The site on this target, a filamentous hemagglutinin N-terminal domain-containing protein from Arcobacteraceae, posed a problem of covering hydrophobic surface while satisfying polar groups. Its β-strands presented aliphatic and aromatic side chains, along with a lysine, an arginine and backbone groups available for hydrogen bonding. Every structure and binding effect described here was computed, not measured.

Target sequence: MFFNHEYKNQFRILKGGLVSLVVASNLYGAPTGGTVVSGTATINQNGNTTNINQSSNKAIINWQDFSIKSNETVNFNQPNANSITLNRVIGNEKSIIDGALNANGQVWLVNSNGVLFGKNAKVNTAGI

Starting nanobody sequence: QVQLVESGGGLVQAGDSLRLSCAASGRTFSTLAMGWFRQALGKEREFVAVILVPFDETYYTDSVKGRFTISRDNAKNTVYLQMNSLKPEDTAVYYCARTRRDPRVFFITEEDFPYWGQGTQVTVSS

Modelled complex:
Amino acid sequence: MFFNHEYKNQFRILKGGLVSLVVASNLYGAPTGGTVVSGTATINQNGNTTNINQSSNKAIINWQDFSIKSNETVNFNQPNANSITLNRVIGNEKSIIDGALNANGQVWLVNSNGVLFGKNAKVNTAGI
Amino acid sequence: QVQLVESGGGLVQAGDSLRLSCAASGRTFSTLAMGWFRQALGKEREFVAVILVPFDETYYTDSVKGRFTISRDNAKNTVYLQMNSLKPEDTAVYYCARTRRDPRVFFITEEDFPYWGQGTQVTVSS
């Protein structure tokens, strides 16, 4: 595995005590801690892909963190183009969108800590 | 095109209240998110408050939470910002903003609000 700057930095600090691989898998990638608090939806994560399957026209999902690494994909599958998913980040990290976000309806993200778009971000929402 | 006009700004003393209004005119439409931003002299424009109509929810930047209240009157096509317990740090030009009719992705950033008013000055003296 090729080490990048983050690995080396984490490795130095923690090697005087390193746990970087486990920590890096949870650092700021993949939306985590999702809970549907209104409407009807399921959240399934498999590898680098998160699928949110929403059957109600509107849904609210609370997240501990909502970020998408450059090699990750988040798919919102909604009943129609006018459907809305409101994603509320209740944790303390800003959202870094550097991967793919796909939806067939509207996707709203509220994070009081901020939202940042990386150069690799691909936001694809279907309007019909 | 929708046109947004802010009113209600002015010079007040710390601890005072002001209510800003933002009226929409011209070709209007149902707006799903309406918000307030502000820009202090020499600073970048910052988010203040937003109302998310489909969810009946409001969000505020931390420095105004508990002091400011965003609300709307659909019959008048107007959004309000009630500003209580004003501080000198609240001195800025206040802008109202609205999303397009059908936002596909909404993050609370300036880019998600294509429609802006001209701004109204609020000055809070100590």
């Amino acid at each position: 595995m090729f080490f990048n700057h983050e690995y080396k930095n984490q490795f130095r600090i923690l090697k005087g005590g390193l746990v970087s691989l486990v920590v890096a898998s949870n650092l700021y990638g993949a939306p985590t801690g999702g809970t549907v608090v209104s409407g009807t939806a399921t959240i399934n994560q498999n590898g680098n892909t998160t699928n949110i399957n929403q059957s109600s026209n509107k849904a609210i999902i609370n997240w501990q963190d909502f970020s998408i690494k450059s090699n990750e994909t988040v798919n919102f599958n909604q009943p129609n183009a006018n459907s809305i998913t409101l994603n509320r980040v209740i944790g303390n990290e800003k959202s870094i969108i550097d991967g793919a976000l796909n939806a067939n309806g509207q996707v709203w993200l509220v994070n009081s800590n901020g939202v940042l778009f990386g150069k690799n971000a691909k936001v694809n929402t279907a309007g019909i | 095109q929708v046109q947004l006009v802010e009113s209600g700004g002015g010079l007040v003393q710390a601890g005072d209240s002001l209510r800003l209004s933002c009226a929409a005119s011209g070709r209007t439409f149902s707006t799903l998110a309406m918000g307030w931003f502000r820009q202090a002299l020499g600073k970048e424009r910052e988010f203040v408050a937003v109302i998310l109509v489909p969810f009946d929810e409001t969000y505020y930047t931390d420095s105004v939470k508990g002091r400011f209240t965003i609300s709307r009157d659909n019959a008048k096509n107007t959004v309000y910002l009630q500003m209580n317990s004003l501080k000198p740090e609240d001195t800025a030009v206040y802008y109202c903003a609205r999303t397009r009719r059908d936002p596909r992705v909404f993050f609370i950033t300036e880019e998600d609000f294509p429609y802006w008013g001209q701004g109204t000055q609020v000055t809070v003296s100590s």

Numbering runs sequentially along each chain, not by an antibody scheme. Initially, binder Leu32 in CDR1 and Leu52, Pro54 and Phe55 in CDR2 gathered around target Trp108. In CDR3, binder Arg104 and Phe106 paired their backbone with the target strand carrying Val107 and Leu109.

## Candidate 1: positions 32 and 54

The replacements p.Leu32Phe and p.Pro54Ala were predicted to destabilize the complex and were dropped. Binder Phe32 only grazed target Trp108, against which leucine had packed. Ala54 kept the backbone hydrogen bond to target Lys58 but lost proline's contacts with Ile84 and Trp108, and the binder shifted. Poorer coverage of the tryptophan was a likely cause.

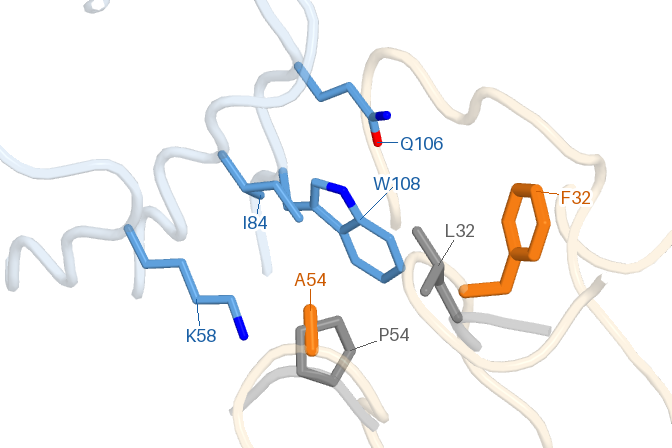
Binder p.Pro54Ala and p.Leu32Phe near target Lys58, Ile84 and Trp108, with old side chains gray, new ones orange and target residues blue. Each close-up shows one of several predicted models, with close polar atoms joined by dashes; the description keeps to bonds found in a majority of the models.

## Candidate 2: positions 32 and 52

With p.Leu32Thr and p.Leu52Pro, the nanobody was expected to be a far weaker binder than the starting design, which stayed. Both leucines had rested on target Trp108, and Leu52 also on target Leu86. No reliable bound structure emerged, so lost hydrophobic surface and a proline-distorted CDR2 remained conjectures.

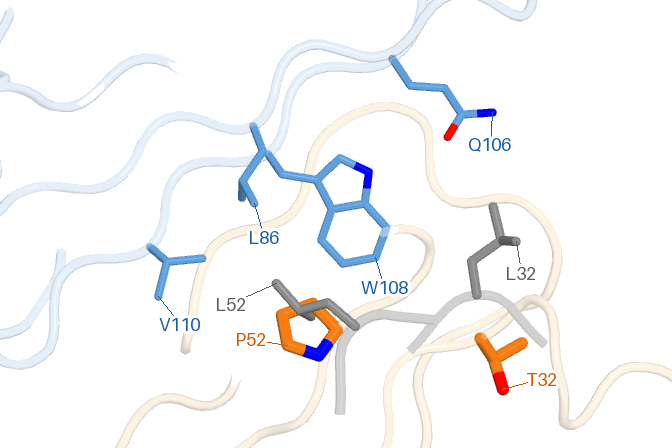
Binder p.Leu52Pro and p.Leu32Thr beside target Leu86, Trp108 and Val110.

## Candidate 3: positions 59 and 107

Combining p.Tyr59Val and p.Phe107Met left predicted stability about unchanged, and neither was kept. Binder Val59 lost tyrosine's contact with target Val110, while Met107 met target Leu109, Val115 and Phe117 as phenylalanine had. Although the binder shifted, neither aromatic ring appeared indispensable.

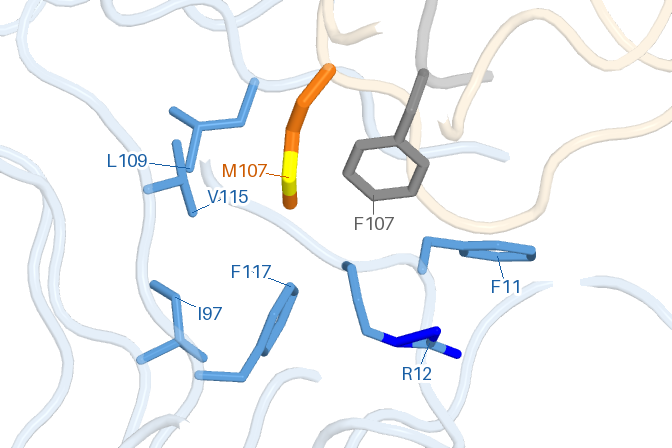
Binder p.Phe107Met among target Leu109, Val115 and Phe117.

## Candidate 4: positions 55 and 103

The pair p.Phe55Trp and p.Pro103Arg was predicted to destabilize the complex and was discarded. Binder Trp55 retained target Lys58, Ile60, Ile84 and Leu86, but both it and binder Pro54 lost their packing against target Trp108. Arg103, like the proline, made only glancing contacts. The larger ring may have fitted poorly, outweighing new contacts from binder Val105 and Phe107 to target Leu101 and Val123, respectively.

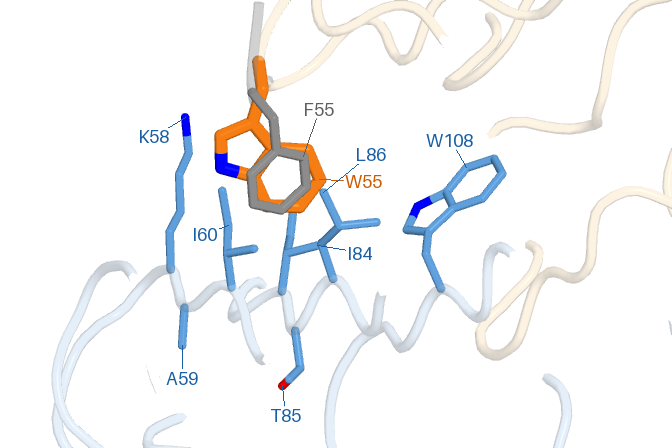
Binder p.Phe55Trp with target Lys58, Ile60, Ile84, Leu86 and Trp108.

## Candidate 5: positions 55 and 106

A much weaker binder was expected from p.Phe55Met and p.Phe106Trp, so the starting design remained. Both phenylalanines had lain against target Trp108, and binder Phe106 also supplied backbone hydrogen bonds. The new complex could not be modelled confidently; a flexible chain at 55 or extra bulk at 106 could have been responsible.

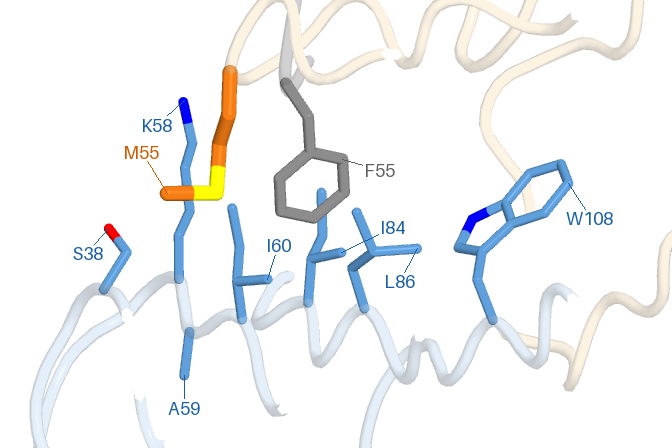
Binder p.Phe55Met near target Ile60, Ile84, Leu86 and Trp108.

## Candidate 6: positions 102 and 107

Together, p.Asp102Asn and p.Phe107Thr were predicted to stabilize the complex, giving a new best design so far. Where aspartate had only brushed target Gln106, binder Asn102 hydrogen-bonded to it and made a backbone hydrogen bond with target Ile128. The smaller Thr107 gave up target Leu109 but kept Val115 and Phe117. An amide can donate hydrogen bonds as a carboxylate cannot, which may explain the gain, though neither replacement was tried alone.

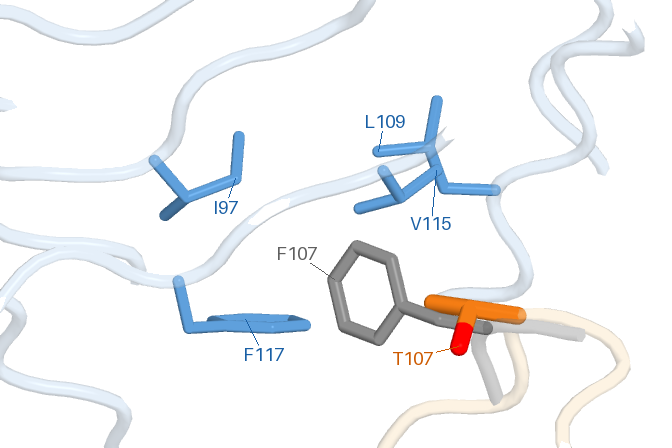
Binder p.Phe107Thr beside target Leu109, Val115 and Phe117.

## Candidate 7: positions 59 and 102

Adding p.Tyr59Lys and p.Asn102Glu was predicted to destabilize the complex severely, and both were rejected. No dependable placement was found. Charges had replaced both the binder's ring against target Val110 and its amide bonded to target Gln106, and either might have been costly to shield from water.

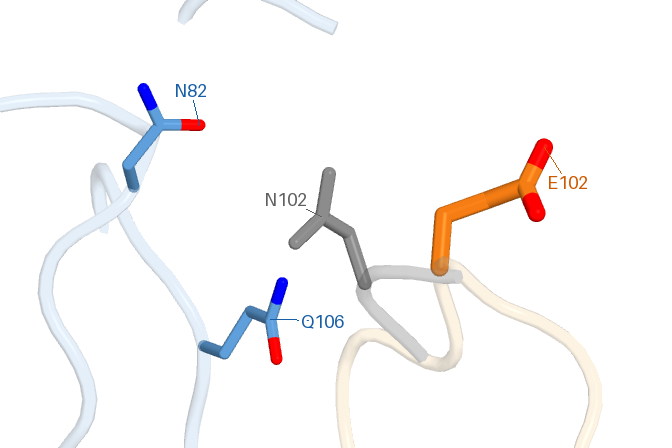
Binder p.Asn102Glu near target Asn82 and Gln106.

## Candidate 8: positions 32 and 108

The candidate with p.Leu32Ile and p.Ile108Tyr was expected to bind about as well as the best design so far and was not adopted. Binder Leu32 by now only skimmed target Trp108, as did isoleucine. Binder Tyr108 preserved the contact with target Val110, apparently gaining nothing from its size.

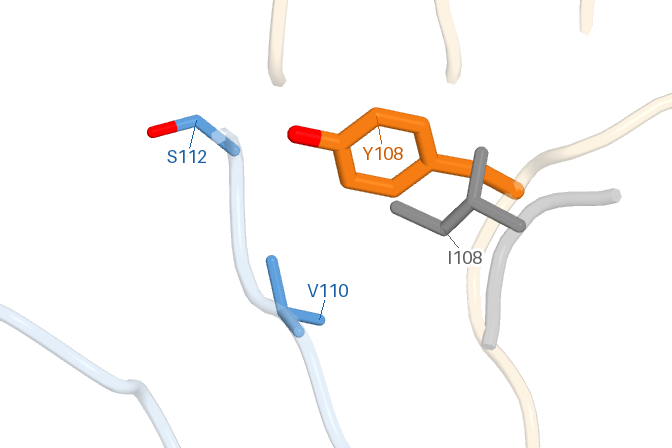
Binder p.Ile108Tyr with target Val110 and Ser112.

## Candidate 9: positions 101 and 105

Predicted stability hardly moved with p.Arg101Ser and p.Val105Leu, which were set aside. Binder Ser101 lightly touched target Gln106, whereas arginine had no lasting partner. Leu105 firmed up valine's loose contacts with target Val107, Phe117 and Val123, and binder Arg104 also reached Val123. The extra packing brought no evident benefit.

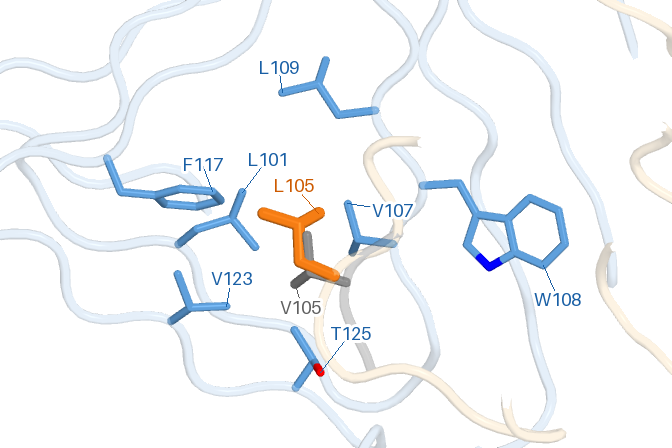
Binder p.Val105Leu among target Val107, Phe117 and Val123.

## Candidate 10: positions 55 and 59

Carrying p.Phe55Tyr and p.Tyr59Trp, the nanobody was expected to be a far weaker binder and went no further. Its bound arrangement was too uncertain to interpret. A hydroxyl may have been unwelcome among target Ile60, Ile84 and Leu86, or tryptophan too bulky beside target Val110.

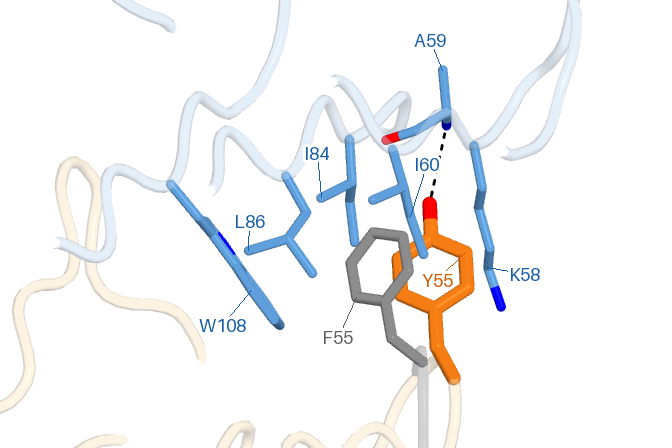
Binder p.Phe55Tyr beside target Ile60, Ile84, Leu86 and Trp108.

## Candidate 11: positions 52 and 55

The replacements p.Leu52Phe and p.Phe55Ile were predicted to destabilize the complex greatly and were abandoned. The original binder residues had shared target Leu86 and Trp108, and no trustworthy structure showed their successors. Since both positions stayed hydrophobic, shape probably mattered here.

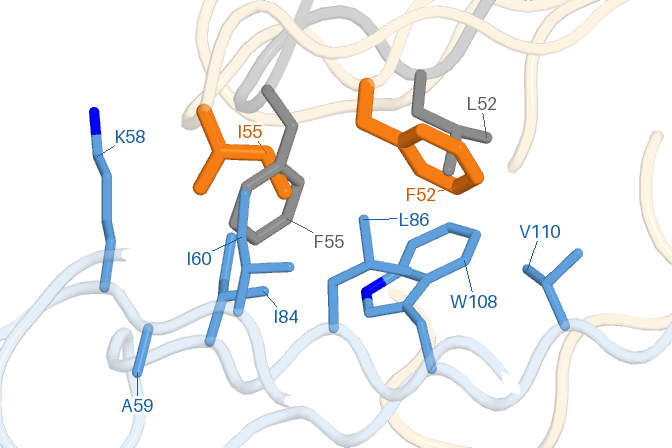
Binder p.Phe55Ile and p.Leu52Phe near target Ile60, Leu86 and Trp108.

## Candidate 12: positions 100 and 105

A weaker binder was expected from p.Arg100Pro and p.Val105Phe, so neither was retained. Binder Pro100 lost arginine's faint contact with target Ile128. Phe105 packed against target Ile97, Leu101, Val107, Leu109, Phe117 and Val123, where valine had sat loosely. These contacts did not explain the decline; either replacement might have strained CDR3.

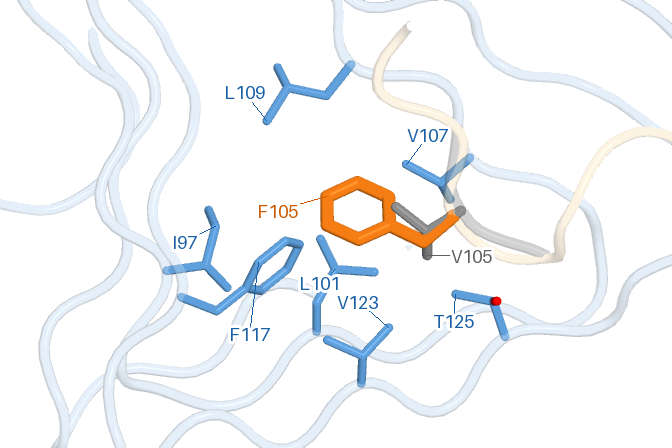
Binder p.Val105Phe among target Ile97, Leu101, Val107, Leu109, Phe117 and Val123.

## Candidate 13: positions 32 and 109

Introducing p.Leu32Pro and p.Thr109Ala was predicted to stabilize the complex, and both entered the best design so far. Binder Pro32 settled against target Trp108, which leucine had been only grazing, while binder position 109 had no persistent contact before or after. Proline's compact ring plausibly suited the indole, although an indirect contribution from alanine remained possible.

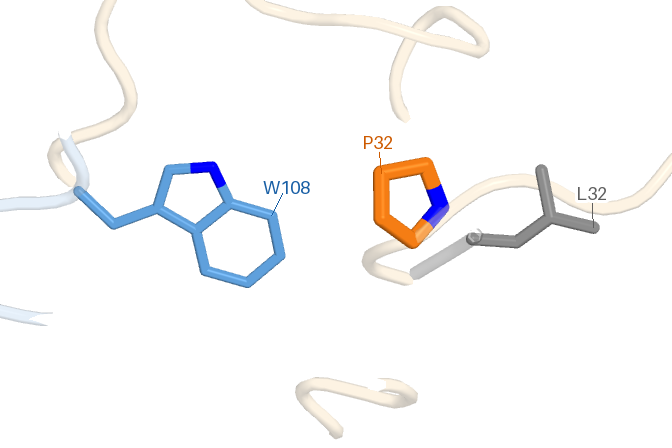
Binder p.Leu32Pro beside target Trp108.

## Candidate 14: positions 52 and 102

With p.Leu52Ile and p.Asn102Leu, the design was expected to be a much weaker binder and was dropped. Binder Ile52 held target Trp108 but lost Leu86. Leu102 made a backbone hydrogen bond with target Ile128 but lacked asparagine's bond to Gln106, and packing against target Gly127 and Ile128 passed to binder Arg104. Altered branching at 52, the missing amide at 102, or both probably caused the loss.

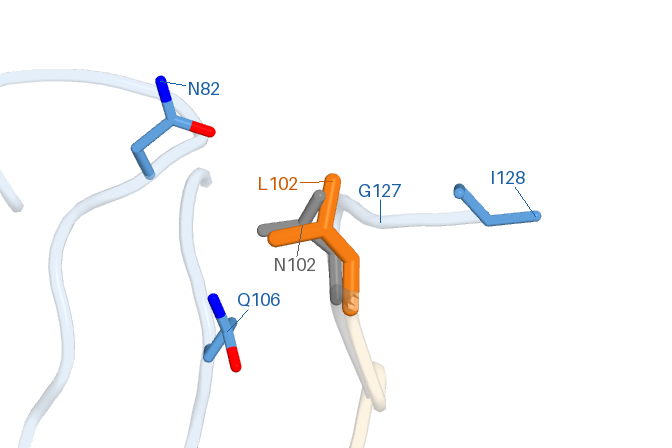
Binder p.Asn102Leu with target Asn82, Gln106, Gly127 and Ile128.

## Candidate 15: positions 105 and 111

The combination of p.Val105Ile and p.Glu111Ala was predicted to be roughly neutral and was not carried forward. Binder position 105, which by then rested on target Thr125, exchanged that contact for Phe117, perhaps an even trade. Neither residue at binder position 111 engaged the target steadily.

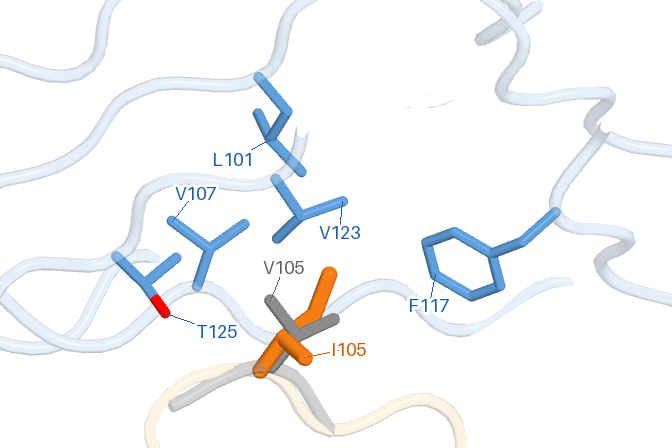
Binder p.Val105Ile near target Phe117, Val123 and Thr125.

## Candidate 16: positions 29 and 112

The pair p.Phe29Ser and p.Asp112Ser was predicted to stabilize the complex and was kept. Neither binder position had a stable target contact before or after, although binder Arg104 gained packing against target Ile128. Direct contacts therefore explained little, and an effect on loop shape was only a possibility.

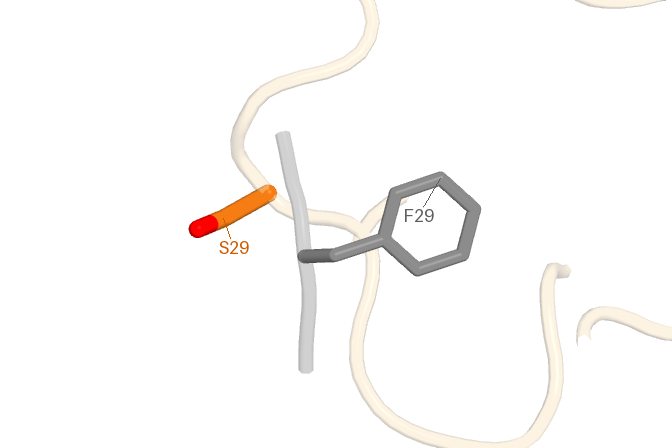
Binder p.Phe29Ser, with no target residue close enough to be drawn.

## The final design and what the target favored

Candidate 16 was the best overall and was expected to be a far stronger binder than the start, with a confidently modelled interface. It carried p.Phe29Ser, p.Leu32Pro, p.Asp102Asn, p.Phe107Thr, p.Thr109Ala and p.Asp112Ser.

Final sequence: QVQLVESGGGLVQAGDSLRLSCAASGRTSSTPAMGWFRQALGKEREFVAVILVPFDETYYTDSVKGRFTISRDNAKNTVYLQMNSLKPEDTAVYYCARTRRNPRVFTIAEESFPYWGQGTQVTVSS

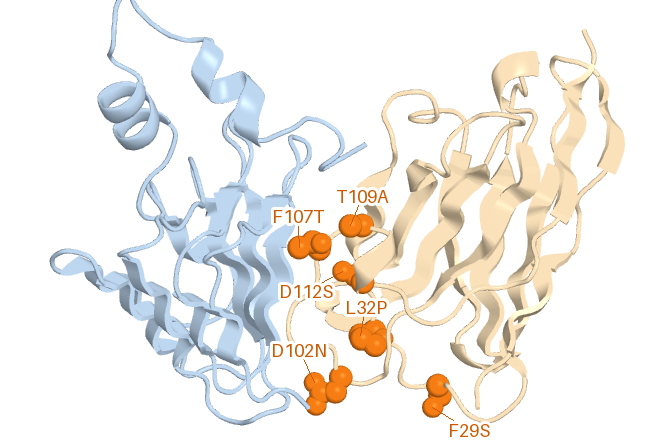
The final complex, with the target pale blue, the binder pale orange and side chains differing from the start as orange spheres.

The predictions favored a closely fitted hydrophobic cluster around target Trp108, built from binder Pro32, Leu52, Pro54, Phe55, Pro103 and Phe106. Binder Arg104 and Phe106 maintained backbone pairing with the target strand, and binder Glu57 kept a salt bridge to target Arg88, though its importance went untested. At binder position 102, the preference was for a small neutral amide, which ended up hydrogen-bonded to target Asn82 and Gln106.

Binder positions 107 and 108 accepted varied side chains, and enlarging 105 added contacts without predicted gain. Position 59 tolerated valine, whereas lysine and tryptophan appeared only in candidates predicted to be far weaker. Because replacements came in pairs, individual blame remained uncertain, but the predictions argued most consistently against replacing binder Leu52 or Phe55, even with similar residues, and against exchanging Asn102 for an acidic or purely hydrophobic side chain.